# Substitutions in a minibinder against Cas2

A phenylalanine on a β-strand of the target lay at the heart of the site, with the binder's first helix resting across its ring. The target was the CRISPR-associated endoribonuclease Cas2 from Rhodothermus, and the binder was a 73-residue miniprotein. Nothing was measured at the bench: every structure and outcome here was a computational prediction.

Target sequence: MAFWLVGYDIAEPRRLQRVARLLEDYGQRLHYSVFLCRLEADEMRRLRQGLLHIVDLEEDRLFFLRLCRGCIDALEQMGQGRGIDLRQDHWIV

Starting binder: MRIEVEEREDGIVRVIIYMDPNDSITEALFAGVDKILEALGAEDLEDLDNVVQLTKDGDTLRIVIAARAKESQ

Structure prediction before any mutation:
């Protein structure tokens, strides 16, 4: 079990909507185009495969960055259990 | 934003991103990922062990991405 930041940059609006909808099944949005996901290893593989079926890697980008344990506690403390408001103007929360 | 790259002798690369208040965190994260992949000669983060740390630093955000090639391939 680990927490992941999953980010995307999708060029085409229909693919963008599909990516966001899929990510909502696995986690919660922290920012425009960034989700926090709590994943077991098999869930991580399924999410990655699902996203790669949607995106066009010629035009689109994805990243998966594993969060450190201390970062998760800080995020929860600031975001009151759902996610974190990092108090940046570009955060959606 | 300002990005520093530290390549350690033990094979760990650390990318440190100091954001300005108006910077996009998504752009910062992608820029940091690009630096990691370049420094380690990798095509995908899946080929790496990685971790990200987010720290509030006054009115700015500091992002540290640390990565290395996976052991025991």
């Amino acid at each position: 079990m680990a927490f992941w930041l999953v980010g995307y940059d999708i060029a085409e609006p229909r693919r963008l909507q599909r990516v966001a909808r899929l990510l909502e099944d696995y986690g919660q949005r922290l920012h425009y185009s960034v989700f926090l996901c709590r994943l077991e290893a098999d869930e991580m593989r399924r999410l990655r495969q699902g996203l790669l079926h949607i995106v066009d890697l010629e035009e689109d980008r994805l990243f998966f960055l594993r969060l450190c344990r201390g970062c998760i506690d800080a995020l929860e403390q600031m975001g009151q259990g759902r996610g974190i408001d990092l108090r940046q103007d570009h955060w959606i929360v | 934003m300002r990005i520093e790259v530290e390549e350690r002798e033990d094979g760990i690369v650390r990318v440190i991103i100091y954001m300005d208040p108006n910077d996009s965190i998504t752009e910062a994260l992608f820029a940091g990922v690009d630096k990691i992949l370049e420094a380690l000669g990798a095509e995908d983060l899946e080929d790496l062990d990685n971790v990200v740390q987010l720290t509030k630093d006054g009115d700015t955000l500091r992002i540290v991405i640390a990565a290395r090639a996976k052991e025991s391939q």

That phenylalanine, target Phe63, met binder Leu29, Phe30, Val33 and Leu45. Nearby, the binder's third strand paired with the target backbone at Arg66 and Cys68. All substitutions were made in the binder, each variant being compared with the best design up to that point, called the parent sequence.

## 1. Phe30Leu and Val52Asp

In the helix, Phe30 lay against target Gly7, Tyr8, Asp9, Arg61 and Phe63. In the third strand, Val52 touched target Leu65 and Leu67 and made the backbone hydrogen bonds to Arg66 and Cys68.

Assessed against the target, the variant showed a large loss in predicted affinity and was dropped. It could not be placed reliably on Cas2. Removing the aromatic ring or putting a charge beside leucines could each have been costly.

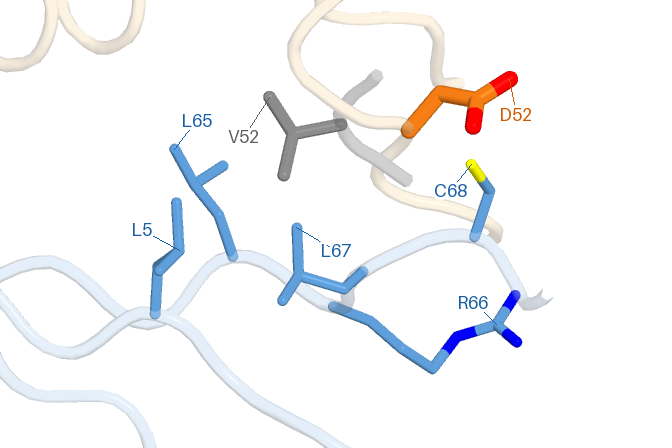
Val52Asp, overlaid on the parent's pose, with the old side chain gray, the new one orange, and target Leu5, Leu65, Arg66, Leu67 and Cys68 blue. Each close-up shows one of several predicted models, with close polar atoms joined by dashes; a bond that most other predictions lack is treated as absent in the text.

## 2. Ser24Asp and Lys56Gln

Neither Ser24, in a loop, nor Lys56, in the third strand, had a consistent partner on the target.

With these substitutions, affinity was predicted to increase, and the variant became the parent sequence. Asp24 grazed target His31, Gln56 rested on target Gln77, and binder Asn50 gained a hydrogen bond to the backbone of target Phe64. Any of these may have helped, so neither substitution could take sole credit.

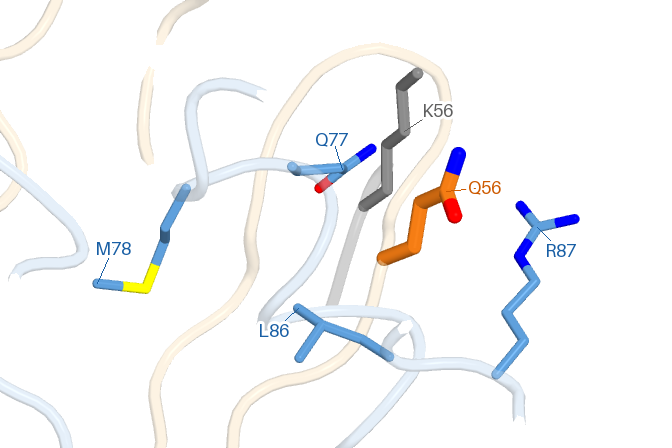
Lys56Gln with target Gln77, Met78, Leu86 and Arg87.

## 3. Ile25Met and Asn50Met

Ile25, in the helix, touched target His31 and Met78. Asn50, in the third strand, lay against target Leu65 and hydrogen-bonded to the backbone of Phe64 and Arg66.

The variant was expected to bind far worse and was set aside. Met25 added a contact with target Leu30, while Met50 kept Leu65 but lost the hydrogen bonds. A salt bridge from binder Asp44 to target Arg48 also disappeared. Methionine's lack of an amide was a plausible cause, although the change at position 25 could have contributed.

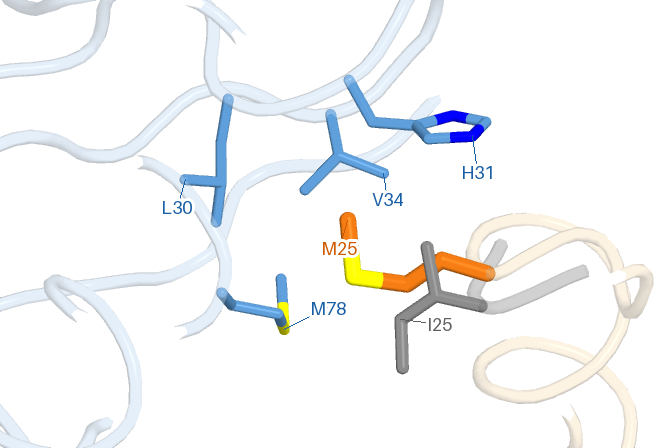
Ile25Met with target Leu30, His31, Val34 and Met78.

## 4. Gln53Trp

Gln53, in the third strand, sat against target Cys68 and Cys71.

Predicted affinity declined steeply from the parent sequence, which was retained. Tryptophan reached the same cysteines, but binder Thr26 lost its hydrogen bond to target His31, and binder Asn50 lost its hold on target Phe64 and Leu65. The bulky ring may have unsettled the wider interface.

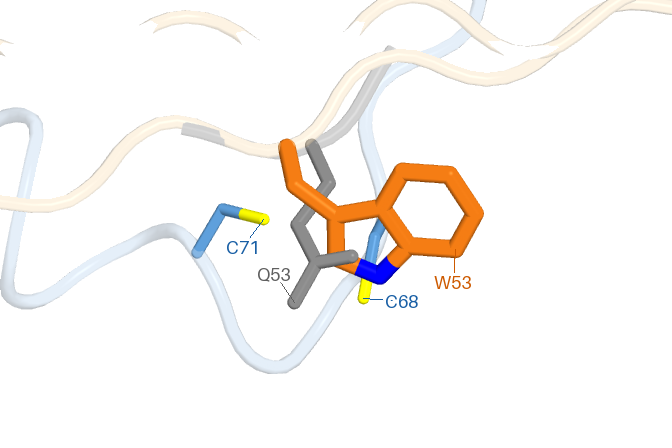
Gln53Trp with target Cys68 and Cys71.

## 5. Gln53Met

The same glutamine beside the target cysteines was exchanged for a flexible, nonpolar side chain of similar size.

Modelled recognition of the target was poorer, so glutamine stayed. Met53 still met both cysteines, but the bond from binder Asn50 to target Phe64 was lost, as were the contacts of binder Ile25 with target Met78 and binder Leu54 with target Cys71. This suggested that polarity mattered here, beyond any effect of bulk.

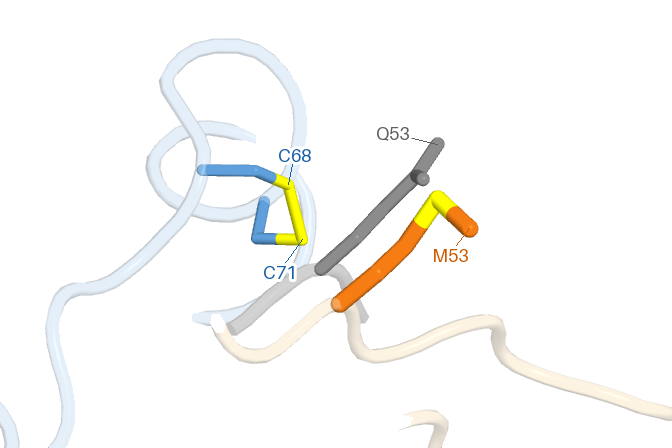
Gln53Met beside target Cys68 and Cys71.

## 6. Leu29Phe

Leu29, in the helix, leaned on target Phe63.

The variant registered a loss in computed affinity and was not kept. Phe29 spread across target Leu5, Val34, Phe63 and Leu65, but binder Val33 left Phe63, and the third strand lost contacts with target Phe64 and Cys71. The larger ring probably gained its contacts at the expense of other binder residues.

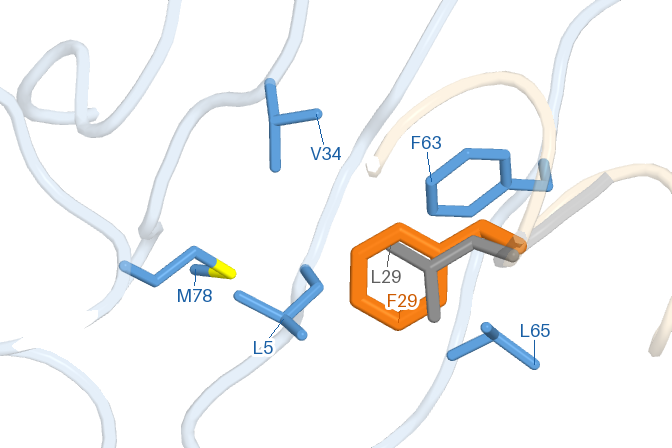
Leu29Phe among target Leu5, Val34, Phe63, Leu65 and Met78.

## 7. Asp24Glu and Gln53Phe

Asp24 only brushed target His31, while Gln53 lay against target Cys68 and Cys71.

With this pair, affinity was predicted to decrease sharply, and the parent sequence stood. Glu24 hydrogen-bonded to target His31 and touched Tyr32, while binder Thr26 lost its own bond to His31. Phe53 kept Cys68 but not Cys71. The result fitted the earlier losses with hydrophobic residues at position 53, though competition for His31 may also have counted.

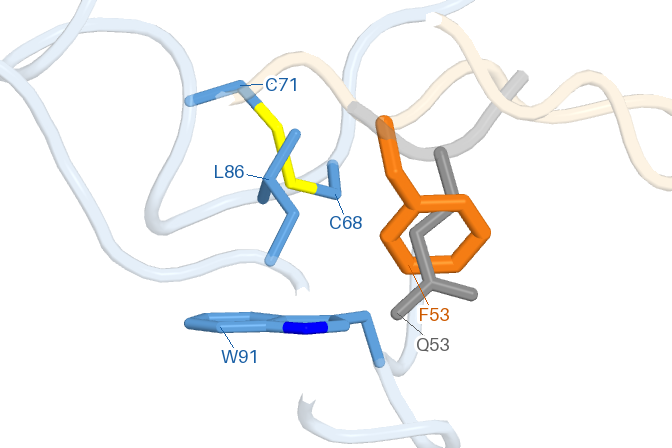
Gln53Phe with target Cys68, Cys71, Leu86 and Trp91.

## 8. Val52Thr

Val52 paired with the target backbone at Arg66 and Cys68 and touched Leu65 and Leu67. Threonine replaced one of its methyl groups with a hydroxyl.

The variant was expected to bind better and became the parent sequence. The binder shifted, with Thr52 keeping the backbone bonds and Leu67 but leaving Leu65. Some contacts with target Cys71, Gln77 and Met78 also lapsed. Threonine is β-branched and suits a strand, which probably preserved the pairing, but the contacts did not explain the gain.

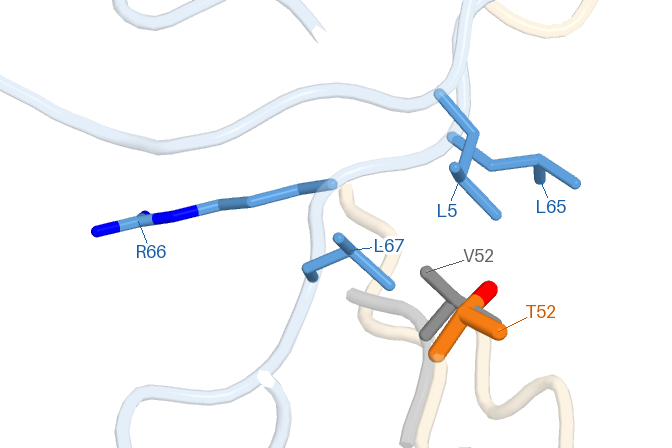
Val52Thr with target Leu5, Leu65, Arg66 and Leu67.

## 9. Val33Ile and Val51Ile

Val33, in the helix, touched target Phe63 and Leu65, and Val51, in the third strand, touched target Cys68.

Predicted affinity showed no real departure from the parent sequence, so both valines stayed. Ile33 kept the same partners, Ile51 added target Leu67, and binder Thr26 gained a hydrogen bond to target Ser33. There seemed to be room for the extra carbons, with no net benefit.

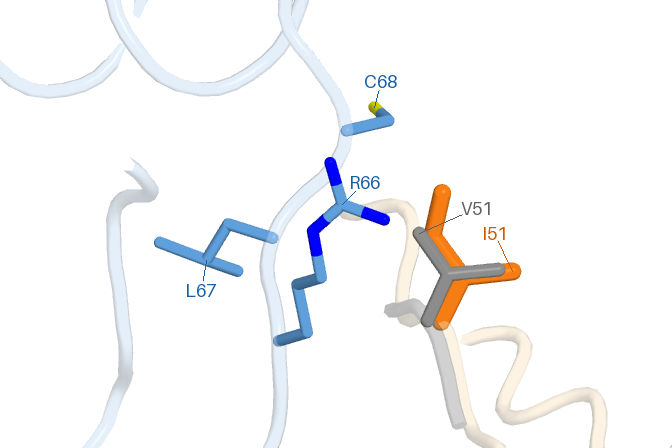
Val51Ile with target Arg66, Leu67 and Cys68.

## 10. Gln56Ile

In the current parent sequence, Gln56 rested on Met78 in a target helix.

Computed recognition was poorer, and the variant was discarded. The binder moved, leaving Ile56 with only glancing contacts to target Ala74 and Gln77. The shorter, branched side chain may have lacked the reach to follow glutamine onto Met78.

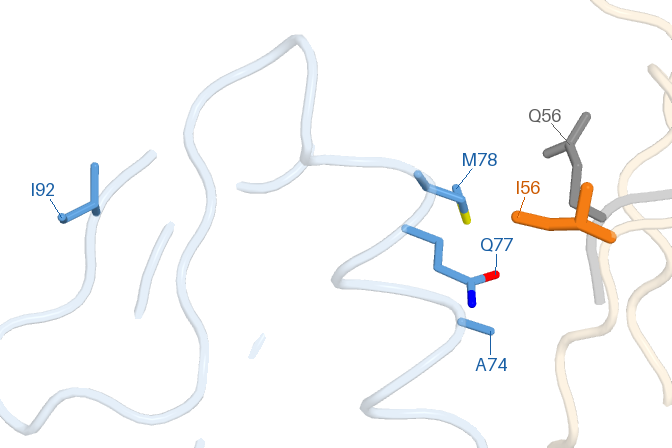
Gln56Ile with target Ala74, Gln77, Met78 and Ile92.

## 11. Leu54Ile

Leu54, in the third strand, lay against target Leu67.

The variant showed essentially no change in predicted affinity, and leucine was retained. In a shifted pose, Ile54 skimmed target Leu5, Leu67, Cys71, Ala74 and Leu75. This nonpolar patch appeared to accept either isomer, with diffuse contact standing in for closer packing.

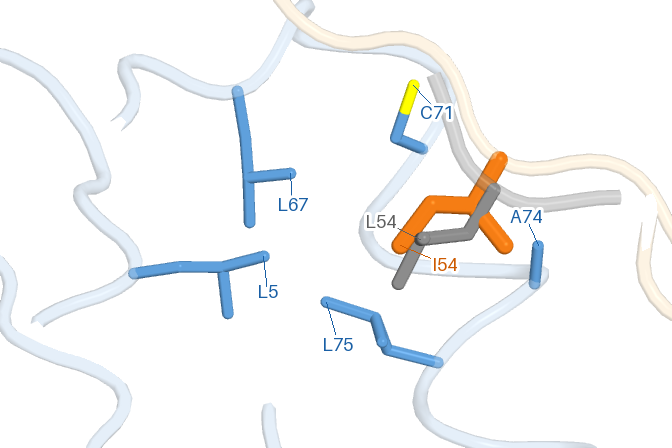
Leu54Ile among target Leu5, Leu67, Cys71, Ala74 and Leu75.

## 12. Gln53Arg

Gln53, still beside target Cys68 and Cys71, was replaced with a long, positively charged residue.

With arginine, affinity was predicted to stay about level, and the parent sequence was unchanged. The binder repositioned, but Arg53 touched both cysteines. Like glutamine, arginine has a flexible stem and a polar tip, which may explain why it was tolerated.

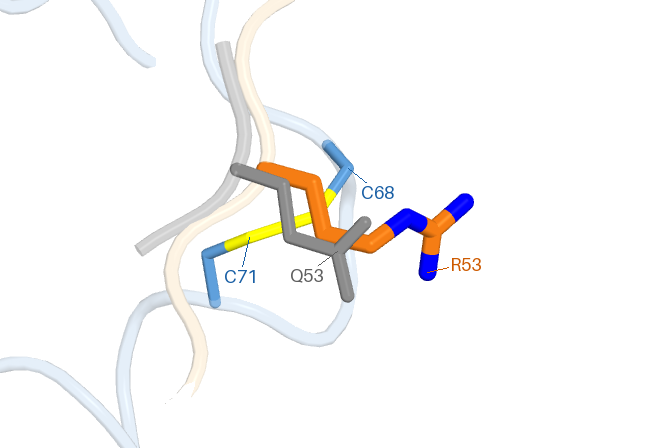
Gln53Arg with target Cys68 and Cys71.

## 13. Asn50Trp

Asn50 hydrogen-bonded to the target backbone at Phe64 and Arg66 and touched Leu65.

The variant was expected to bind far worse and was rejected. No dependable model of the complex emerged, so there were no new contacts to inspect. A large indole probably could neither fit against the backbone nor replace an amide, which both donates and accepts hydrogen bonds.

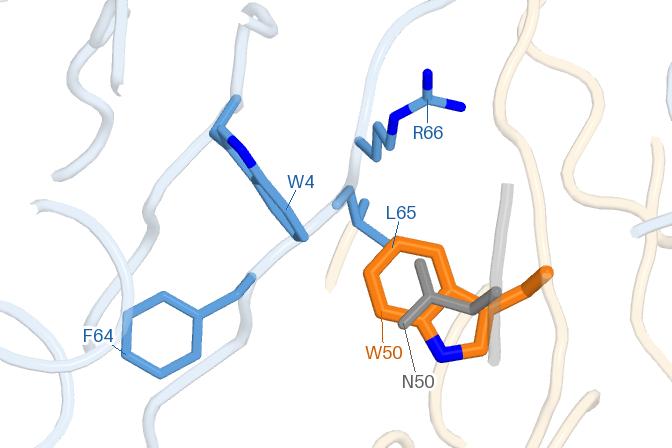
Asn50Trp with target Trp4, Phe64, Leu65 and Arg66.

## 14. Asn50Gln

Here the side chain bonded to the backbone of target Phe64 and Arg66 was lengthened by one methylene.

Predicted affinity improved, and this variant became the parent sequence. Gln50 kept those hydrogen bonds and the contact with target Leu65 while the pose adjusted. Since the partners were unchanged, the reason was uncertain, but a longer tether may have let the amide bond with less strain.

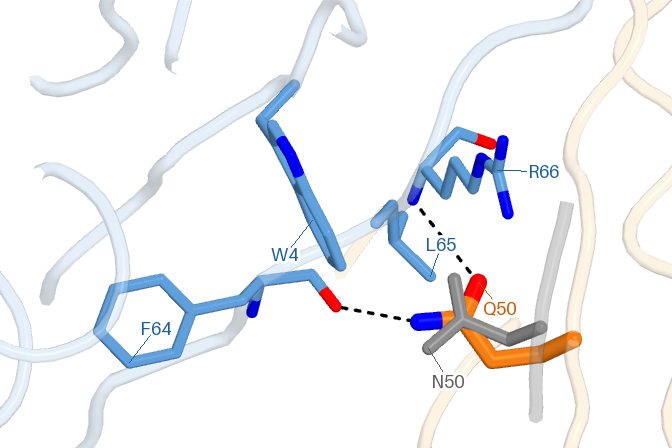
Asn50Gln beside target Trp4, Phe64, Leu65 and Arg66.

## 15. Thr26Tyr

Thr26, near the start of the helix, hydrogen-bonded to target His31.

Modelled recognition was poorer than in the parent sequence, so threonine stayed. Tyr26 lay against target His31, Ser33 and Val34 without the hydrogen bond, and binder Phe30 picked up target Gly7. The added packing apparently did not repay the loss of a small, well-placed polar group.

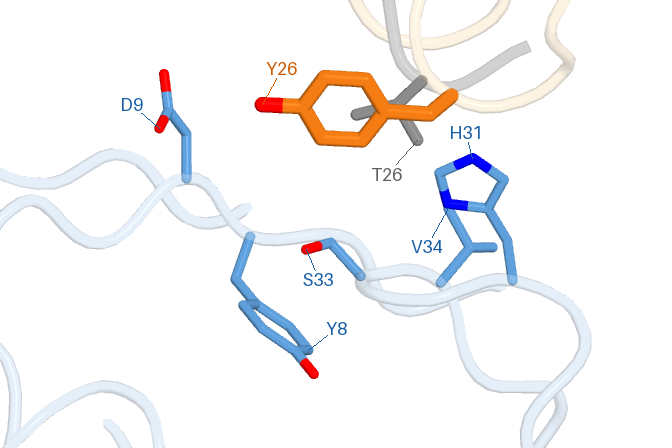
Thr26Tyr with target Tyr8, Asp9, His31, Ser33 and Val34.

## 16. Asp34Asn and Gln53Lys

Asp34, in the helix, formed a salt bridge with target Arg61, and Gln53 now touched only target Cys68.

Computed affinity was about the same, and neither substitution was carried forward. Asn34 had no lasting target contact, while Lys53 reached Cys68 and Cys71. Binder Glu27 took up a salt bridge with Arg61, though it also approached the like charge of target Asp9. The replacement bridge may have offset the lost one.

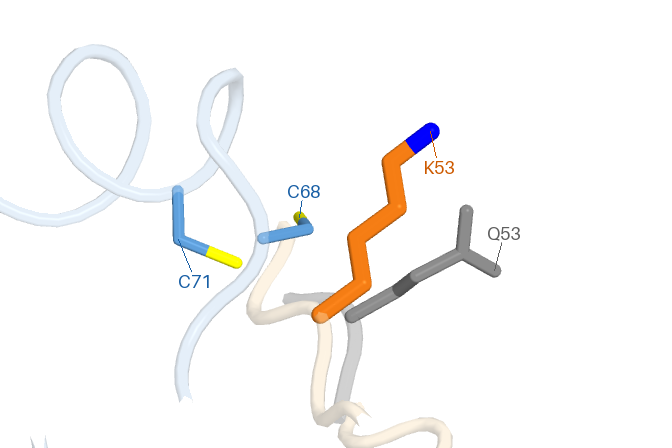
Gln53Lys with target Cys68 and Cys71.

## 17. Asp24Gln

Asp24, in the loop before the helix, made only faint contact with target His31.

With glutamine there, affinity was expected to hold roughly steady, and the parent sequence was kept. Gln24 touched His31 just as lightly, suggesting that this peripheral position did not need a negative charge.

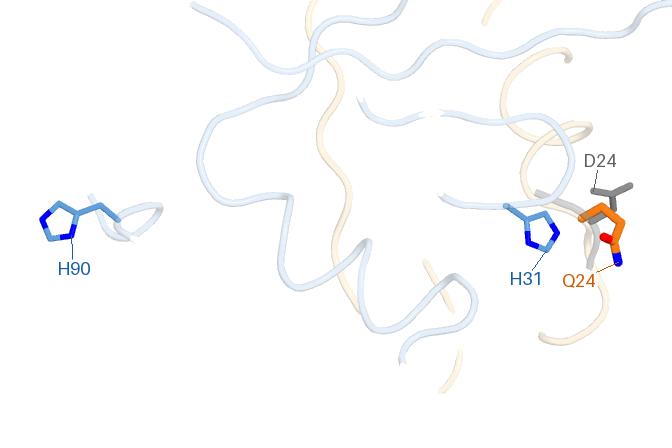
Asp24Gln with target His31 and His90.

## The final design

The best design was variant 14, which carried Ser24Asp, Asn50Gln, Val52Thr and Lys56Gln. It was predicted to bind far better than the starting binder, and its interface was modelled with confidence.

Final binder: MRIEVEEREDGIVRVIIYMDPNDDITEALFAGVDKILEALGAEDLEDLDQVTQLTQDGDTLRIVIAARAKESQ

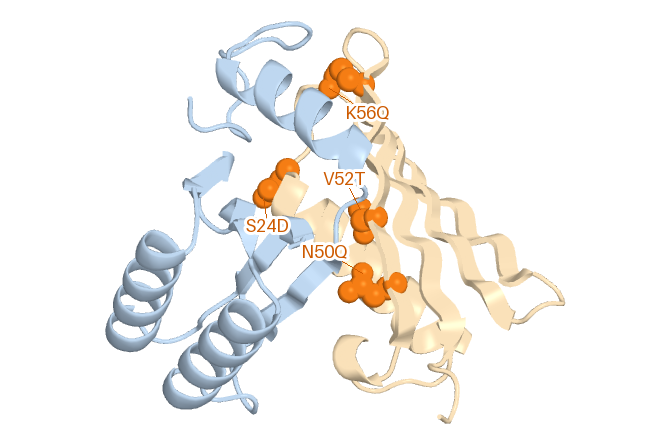
The whole final complex, with the target pale blue, the binder pale orange and the side chains that differ from the start as orange spheres.

## What this target wants from a binder

The predictions favored a binder strand paired with the target backbone. Binder position 50 did best with an amide bonding to target Phe64 and Arg66, glutamine ahead of asparagine. Position 52, paired with target Arg66 and Cys68, suited a small, uncharged β-branched residue, threonine ahead of valine. Position 53 accepted flexible polar or basic side chains, position 54 took leucine or isoleucine, and position 56 preferred glutamine to isoleucine.

In the favored helix, binder Leu29, Phe30 and Val33 covered target Phe63, and binder Thr26 hydrogen-bonded to target His31. Salt bridges joined binder Asp34 to target Arg61 and binder Glu46 to target Arg48, although the former appeared replaceable and the latter was never tested.

The predictions disfavored larger aromatic residues at binder positions 26, 29 and 50, and hydrophobic residues at 53. Phe30Leu with Val52Asp and Ile25Met with Asn50Met also fared very poorly, but were tested only as pairs. Overall, the predictions favored modest polar substitutions that preserved the hydrogen bonds to the target backbone over added hydrophobic bulk.